A tyrosine on one of the target's helices marks the binding site, next to a largely nonpolar stretch of strands with charged residues at its edges. The target is the peptidase C39 domain of LktB, the leukotoxin translocation ATP-binding protein of Mannheimia haemolytica, and the binder is a helical minibinder of 66 residues.

Target sequence: MEANHQRNDLGLVALTMLAQYHNISLNPEEIKHKFDLDGKGLSLTSWLLAAKSLALKAKHIKKEISRLHLVNLPALVWQDNGKHFLLVKVDTDNNRYLTYNLEQDAPQILSQDEFEACYQGQLILV

Starting binder: SGEEEIAELLSEGTPEEIAENRRILRFLRVVAEALGGGEETTAFLVSVLRRLNESARRRRKKKKNQ

This is the structural model for those sequences.
């Protein structure tokens, strides 16, 4: 069975969804061919170059949890281990976070403790 | 009931809450399309947003009843 590189590359999945959210269609195989240079998924630099090639205005930032309510969403939460997810809404009244789990293809409502346990402080804003 | 939930999200609350709900609903539609889902997938995703907003809905209902 040939690996489905899109299913193994959560960055590429996120790019596809975020591009579509901004009314930009992409061909995931073309993006992977051009930008996934070692076949192990898009690096941060390659992700940003891929977004630029699509005319998406993407910016990698570091942001502490207490300021996430100020951020334009949806945003890609970048994880050094490749287990990226999307942040969709910050519920400040109840300290909860609506996320989209790219690995499980499902939304999740995370508690403060759950979000703190996985959030590494990095976002890509689109 | 998905249409009814969407209508509430787009009409009830402060202007800022309604604008945020509109943005989130647009994103949830992208997700539903990516999953190959129809109205049931969309309705499920919308119900997640409504659960998150439940305390604001309860505060609005309390004010209305006063």
């Amino acid at each position: 069975m040939e690996a489905n590189h899109q299913r193994n590359d959560l960055g590429l999945v996120a790019l596809t969804m975020l591009a579509q959210y901004h009314n930009i269609s992409l061909n995931p195989e073309e993006i992977k061919h051009k930008f996934d240079l070692d076949g192990k998924g898009l690096s941060l630099t390659s992700w940003l170059l891929a977004a630029k090639s699509l005319a998406l205005k993407a910016k990698h930032i570091k942001k502490e949890i207490s300021r996430l309510h100020l951020v334009n969403l949806p945003a890609l939460v970048w994880q050094d281990n490749g287990k990226h997810f999307l942040l969709v809404k910050v519920d400040t009244d109840n300290n909860r976070y609506l996320t989209y789990n790219l690995e499980q293809d499902a939304p999740q409502i995370l508690s403060q403790d759950e979000f703190e346990a996985c959030y590494q402080g990095q976002l890509i804003l689109v | 009931s998905g249409e009814e939930e969407i209508a509430e999200l787009l009409s009830e609350g402060t202007p800022e809450e309604i604008a945020e709900n509109r943005r989130i609903l647009r994103f949830l539609r992208v997700v539903a399309e990516a999953l190959g889902g129809g109205e049931e997938t969309t309705a499920f995703l919308v119900s997640v947003l409504r659960r998150l907003n439940e305390s604001a809905r309860r505060r609005r209902k309390k004010k209305k009843n006063q």

All structures and binding effects described here are predictions from a model, not experimental observations. Initially, binder helix 2 lies against that tyrosine, Tyr21, and the neighbouring strands, while helix 3 runs from target Pro107 toward Asp93. Each round edits the template, meaning the best binder so far.

## Round 1: Glu4Ala, Leu35Arg, Phe44Ile, Ser55Asp

Four edits are made together. Before them, binder Leu35 rests against target Asp105, Phe44 against target Pro107, and Ser55 hydrogen-bonds to target Asn94, while Glu4 has no stable contact. Predicted binding is far stronger, and this design becomes the template.

Arg35 forms a salt bridge with Asp105, and Asp55 forms one with target Arg96 alongside a backbone hydrogen bond to Asn94. Neither Ala4 nor Ile44 holds a contact. The two new charge pairs plausibly help, although this round cannot separate the edits.

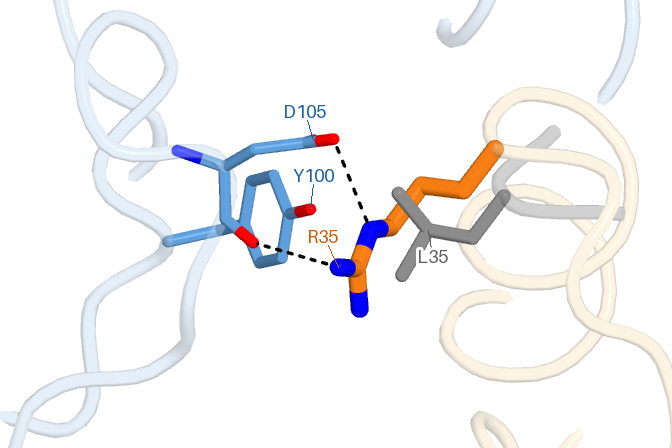
Leu35Arg beside target Tyr100 and Asp105, with the old side chain gray, the new one orange and target residues blue. Here and below, any dashes link polar atoms that lie close in one sampled model; the description keeps to bonds found in a majority of the models.

## Round 2: Arg23Trp, Phe27Ile, Leu49Ile, Arg60Lys

Binder Phe27 sits among target Tyr21, Pro74, Leu86 and Val88, and Arg60 pairs with target Asp93. Arg23 only grazes Tyr21, as Leu49 does target Lys89 and Leu98. The edited design scores far below the template.

The model cannot place it reliably. Removing the aromatic ring from its nonpolar pocket is a plausible cause, but the other edits may contribute.

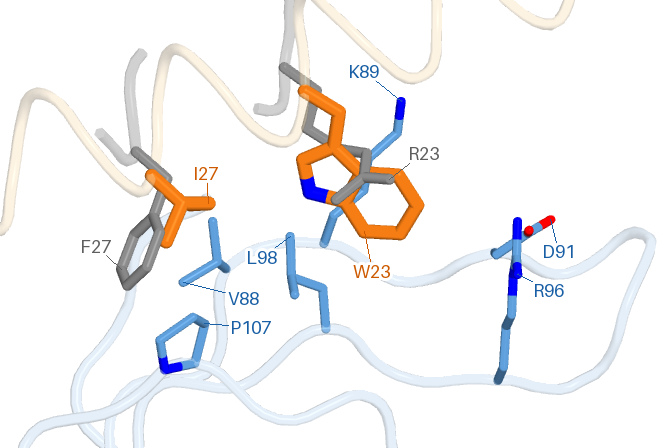
Phe27Ile and Arg23Trp, with the old binder laid onto the new pose and target residues including Val88, Lys89 and Leu98.

## Round 3: Ile18Ala, Ile24Val, Val31Ile, Arg35Glu

Binder Ile24 touches target Val88 and Lys89, Val31 touches target Met17 and Tyr100, and Arg35 pairs with Asp105; Ile18 has no regular partner. Predicted binding is about the same, and the template is kept.

Val24 and Ile31 retain the old partners. In a shifted pose, Glu35 lies near the like-charged Asp105 but bridges to target Arg7, which may compensate.

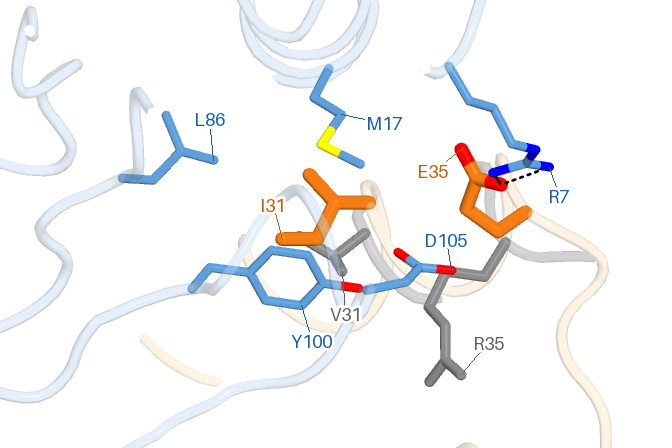
Arg35Glu and Val31Ile with target Arg7, Met17, Tyr100 and Asp105.

## Round 4: Gly37Ala

Gly37 lies in a binder loop and makes no lasting contact with the target. The alanine variant is disfavored by the calculation.

Ala37 makes none either, but several helix 3 contacts disappear, including that of Val48 with target Pro107. Glycine may permit a turn geometry that positions the helices well.

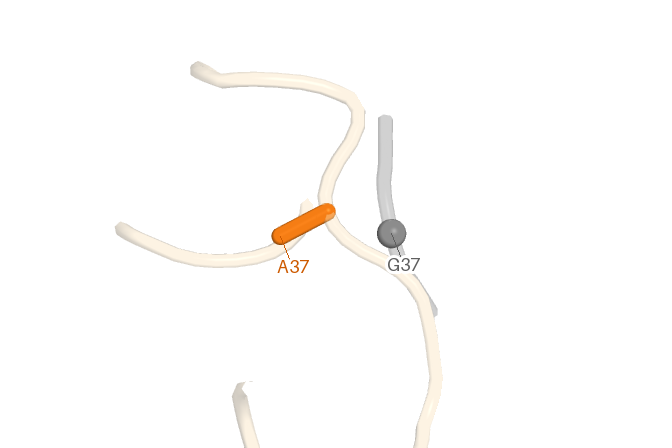
Gly37Ala, with no target residue near enough to draw.

## Round 5: Asn53Tyr

Binder Asn53 hydrogen-bonds to target Lys89. With tyrosine in its place, the design is expected to be a weaker binder.

The ring only brushes Lys89, and Arg35 loses its salt bridge to target Asp105. The short amide probably meets the lysine at a distance that the bulky ring cannot match.

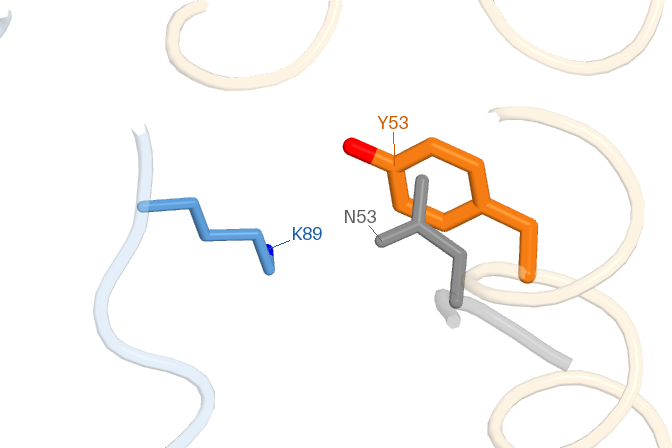
Asn53Tyr beside target Lys89.

## Round 6: Arg60Lys

Binder Arg60 lies against target Asp93 and forms a salt bridge with it. Predicted binding is probably weaker with lysine, so the template stays.

Lys60 keeps the charge but has no persistent contact. Arginine's longer reach and broader charged group may hold the aspartate more easily.

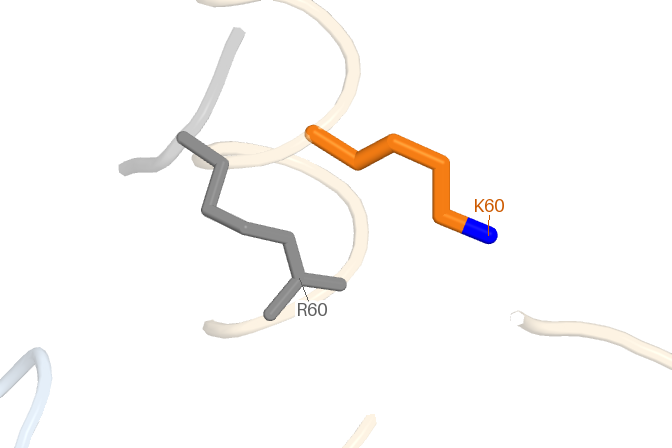
Arg60Lys, with the old binder laid onto the new pose and no target residue near enough to draw.

## Round 7: Asp55Glu

Binder Asp55 has a backbone hydrogen bond to target Asn94 and a salt bridge to Arg96. Lengthening it leaves the prediction essentially unchanged, and the edit is not adopted.

Glu55 simply rests against Asn94. At target Asp93, binder Arg60 loses its salt bridge while Arg59 gains a hydrogen bond to the backbone, so new contacts may offset the losses.

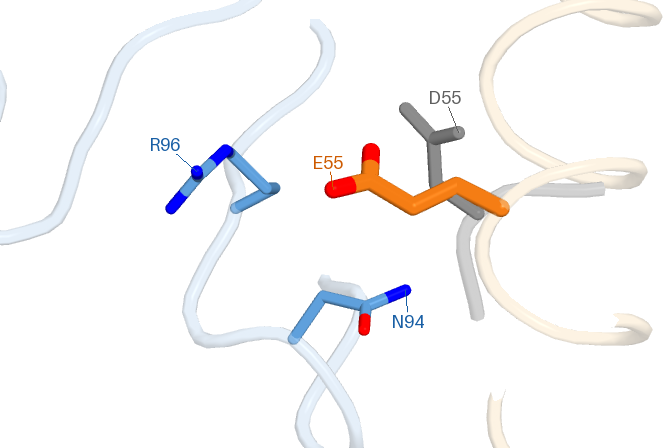
Asp55Glu with target Asn94 and Arg96.

## Round 8: Arg35Leu

This edit restores the starting leucine where binder Arg35 pairs with target Asp105. The result probably scores below the template.

Leu35 still touches Asp105 but cannot balance its charge, and binder Asp55 also loses its bridge to target Arg96. This tentatively suggests that Arg35 contributes to the gain in round 1.

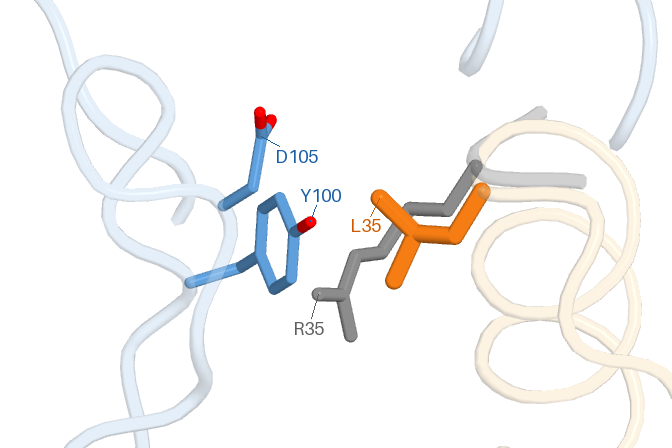
Arg35Leu with target Tyr100 and Asp105.

## Round 9: Arg23Tyr, Arg51Met, Ala56Arg, Arg60Trp

Binder Ala56 and Arg60 both meet target Asp93, Arg23 skims target Tyr21, and Arg51 has no settled contact. The calculation strongly disfavors the four edits.

No dependable pose emerges, so contacts cannot explain the result. Losing the Arg60 salt bridge and crowding the Asp93 loop are possibilities.

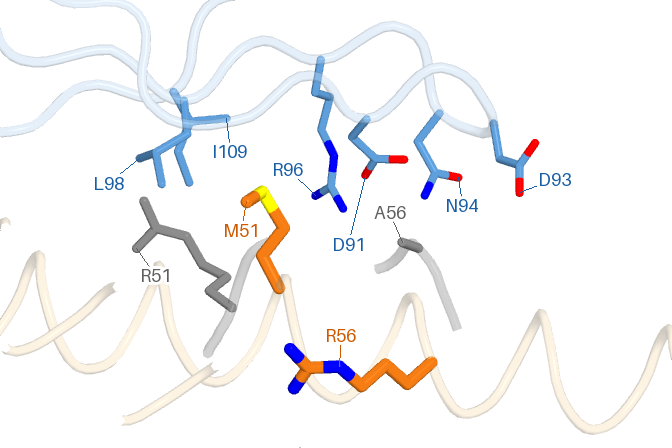
Arg51Met and Ala56Arg with target residues including Asp93, Arg96 and Ile109.

## Round 10: Ile24Leu

Binder Ile24 fits against target Val88 and Lys89. Its isomer leucine gives weaker predicted binding.

Leu24 contacts target Leu98 instead, the pose shifts, and binder Arg26 loses its hydrogen bond to the Tyr21 backbone. Shape appears to matter here, beyond nonpolar character.

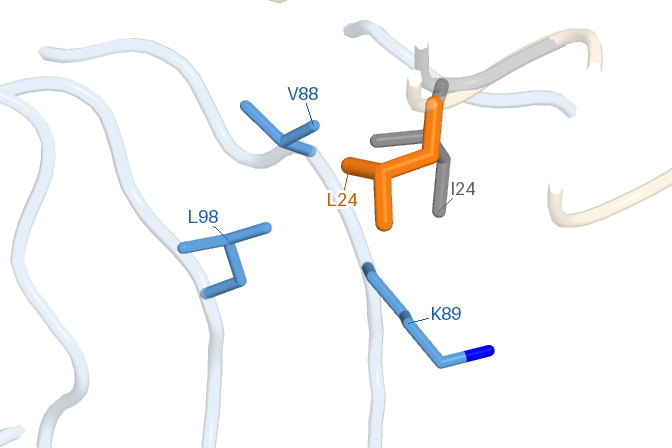
Ile24Leu with target Val88, Lys89 and Leu98.

## Round 11: Ile24Val

The same isoleucine, against target Val88 and Lys89, is now shortened to valine. The design scores about level with the template, which is retained.

Val24 keeps both partners, while polar contacts are traded elsewhere. Valine and isoleucine branch at the beta carbon and leucine does not, which may explain the pattern at this position.

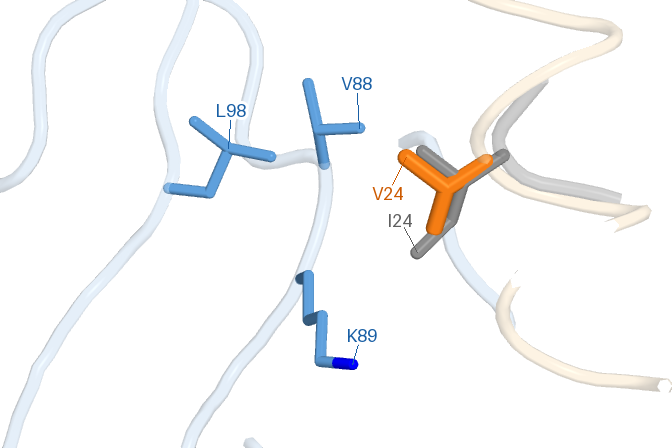
Ile24Val with target Val88, Lys89 and Leu98.

## Round 12: Arg23Ile, Phe27Tyr, Ala56His, Lys63Asn

Binder Phe27 fills the pocket beside target Tyr21, and Ala56 touches target Asp93. Arg23 and Lys63 make only glancing contact with Tyr21 and Asp93, respectively. The variant is expected to be a far weaker binder.

Its placement is uncertain. A hydroxyl in the nonpolar pocket could be costly, but all three designs without a reliable pose also replace Arg23, so the cause is unresolved.

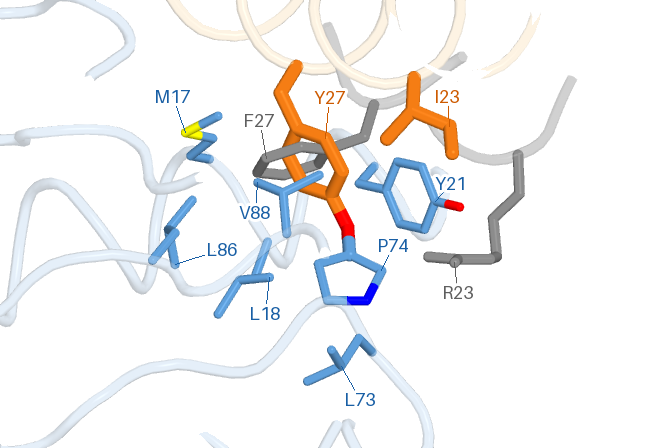
Phe27Tyr and Arg23Ile with target residues including Tyr21, Pro74, Leu86 and Val88.

## Round 13: Arg59Lys

Binder Arg59 lies against target Asp93 and Asn94 and hydrogen-bonds to the latter. Lysine is favored by the calculation and enters the template.

Lys59 touches both residues without the hydrogen bond, and binder Leu52 regains contact with target Leu98. The slimmer cation may let helix 3 settle better while still complementing the acidic loop.

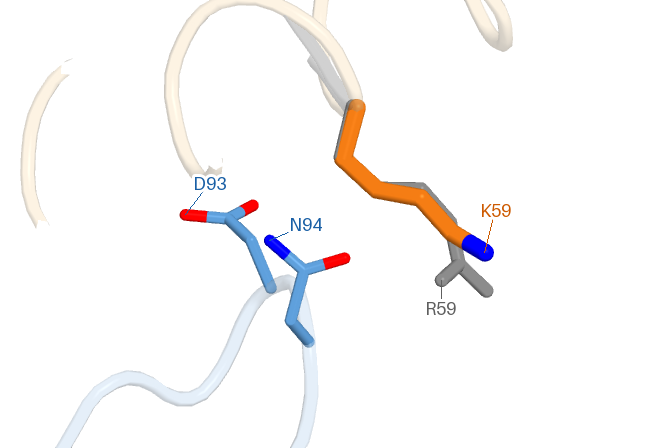
Arg59Lys with target Asp93 and Asn94.

## Round 14: Val31Ile, Arg51Gln, Asp55Glu, Arg60Lys

Binder Val31 touches target Met17 and Tyr100, Asp55 and Arg60 pair with target Arg96 and Asp93, and Arg51 has no consistent partner. The combination scores below the template.

Ile31 keeps its partners, Gln51 reaches target Ile109, and Lys60 does bridge to Asp93 this time. Glu55 lacks the Arg96 bridge, and binder Leu52 and Asn53 lose their contact with Leu98 and hydrogen bond to Lys89, respectively. These losses may explain the decline, but no single edit can be blamed.

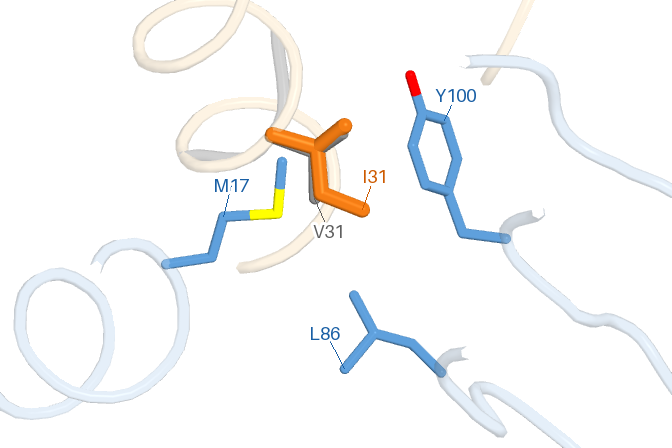
Val31Ile with target Met17, Leu86 and Tyr100.

## Round 15: Arg26Met

Binder Arg26 lies along target Tyr21 and hydrogen-bonds to its backbone. Predicted binding is weaker with methionine.

Met26 scarcely reaches Tyr21 and its side chain cannot donate a hydrogen bond, which suggests that this edge of the site needs a long polar group.

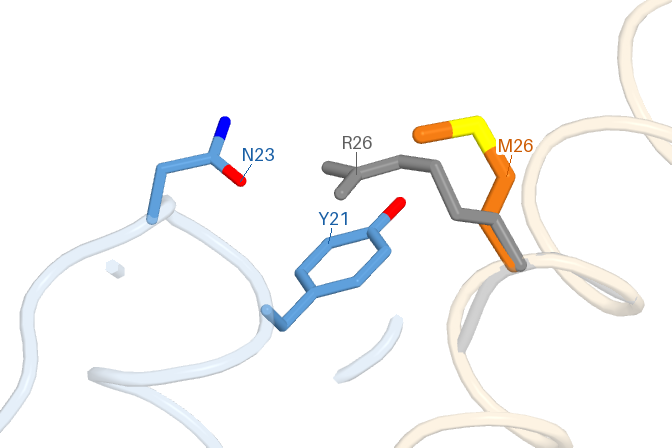
Arg26Met with target Tyr21 and Asn23.

## Round 16: Asp55Glu

This edit recurs on the template carrying Lys59, where binder Asp55 still engages target Asn94 and Arg96. The calculation shows no clear preference, and aspartate stays.

Glu55 now preserves both the backbone hydrogen bond and the salt bridge. Together with round 7, this suggests that either acid is acceptable.

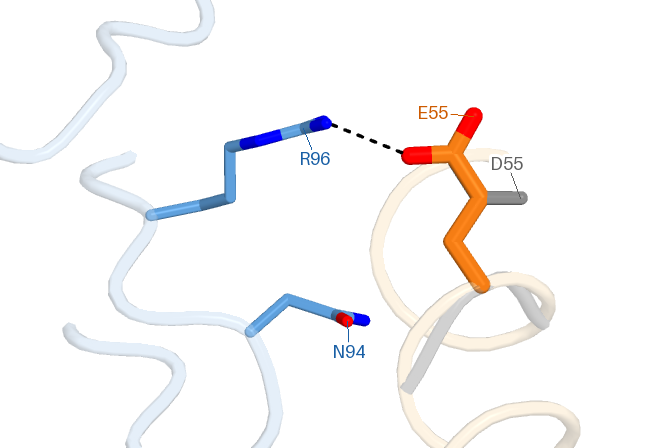
Asp55Glu beside target Asn94 and Arg96.

## Round 17: Ala32Leu

Ala32, on binder helix 2, has no sustained contact with the target. The leucine variant is expected to be a stronger binder and becomes the template.

Leu32 reaches target Tyr100. The pose shifts, bringing binder Ile44 onto target Pro107 and Val48 onto target Leu98, at the cost of some contact with Met17. The larger side chain probably fills space beside Tyr100 that alanine leaves empty.

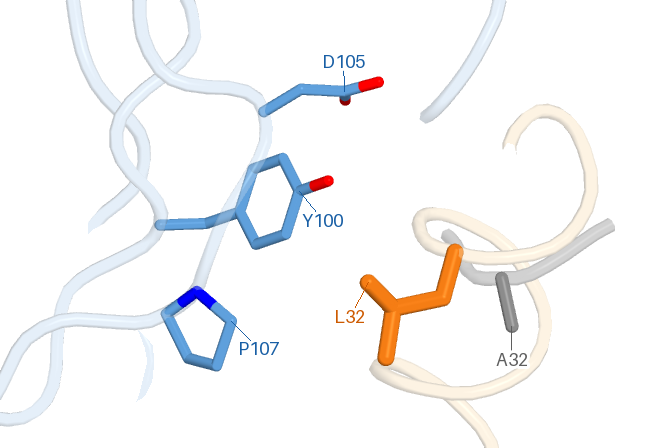
Ala32Leu with target Tyr100, Asp105 and Pro107.

## What the predictions favor

The best design is that of round 17. It carries Glu4Ala, Ala32Leu, Leu35Arg, Phe44Ile, Ser55Asp and Arg59Lys, scores far above the start, and has a confidently predicted interface.

Final binder: SGEAEIAELLSEGTPEEIAENRRILRFLRVVLEARGGGEETTAILVSVLRRLNEDARRKRKKKKNQ

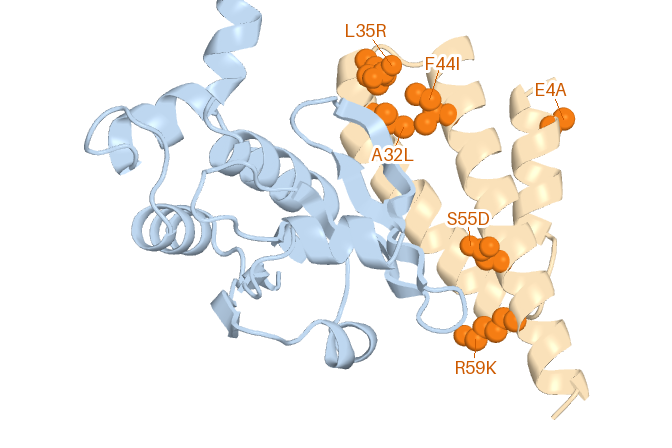
The final complex, with the target pale blue, the binder pale orange and side chains that differ from the start as orange spheres.

The predictions favor a nonpolar core with closely matched shapes. On helix 2, this means Phe27 in the pocket beside target Tyr21, isoleucine or valine at 24 against target Val88 and Lys89, and Val31 and Leu32 against target Tyr100. On helix 3, Ile44, Val48 and Leu52 cover target Pro107 and Leu98.

Around this core they favor polar partners: Arg26 for the backbone of target Tyr21, Asn53 near target Lys89, an acid at 55 for target Arg96, and Lys59 for target Asp93. Arginine is probably preferable to leucine at 35 and to lysine at 60, although in the final pose Arg35 bonds to the backbone of target Asp105 and Arg60 has no stable contact.

The predictions argue against leucine at 24, methionine at 26, tyrosine at 53 and alanine in place of the loop's Gly37. The largest predicted losses come from combinations that replace Arg23 along with Phe27 or residues facing target Asp93, so these positions are best left alone or tested singly.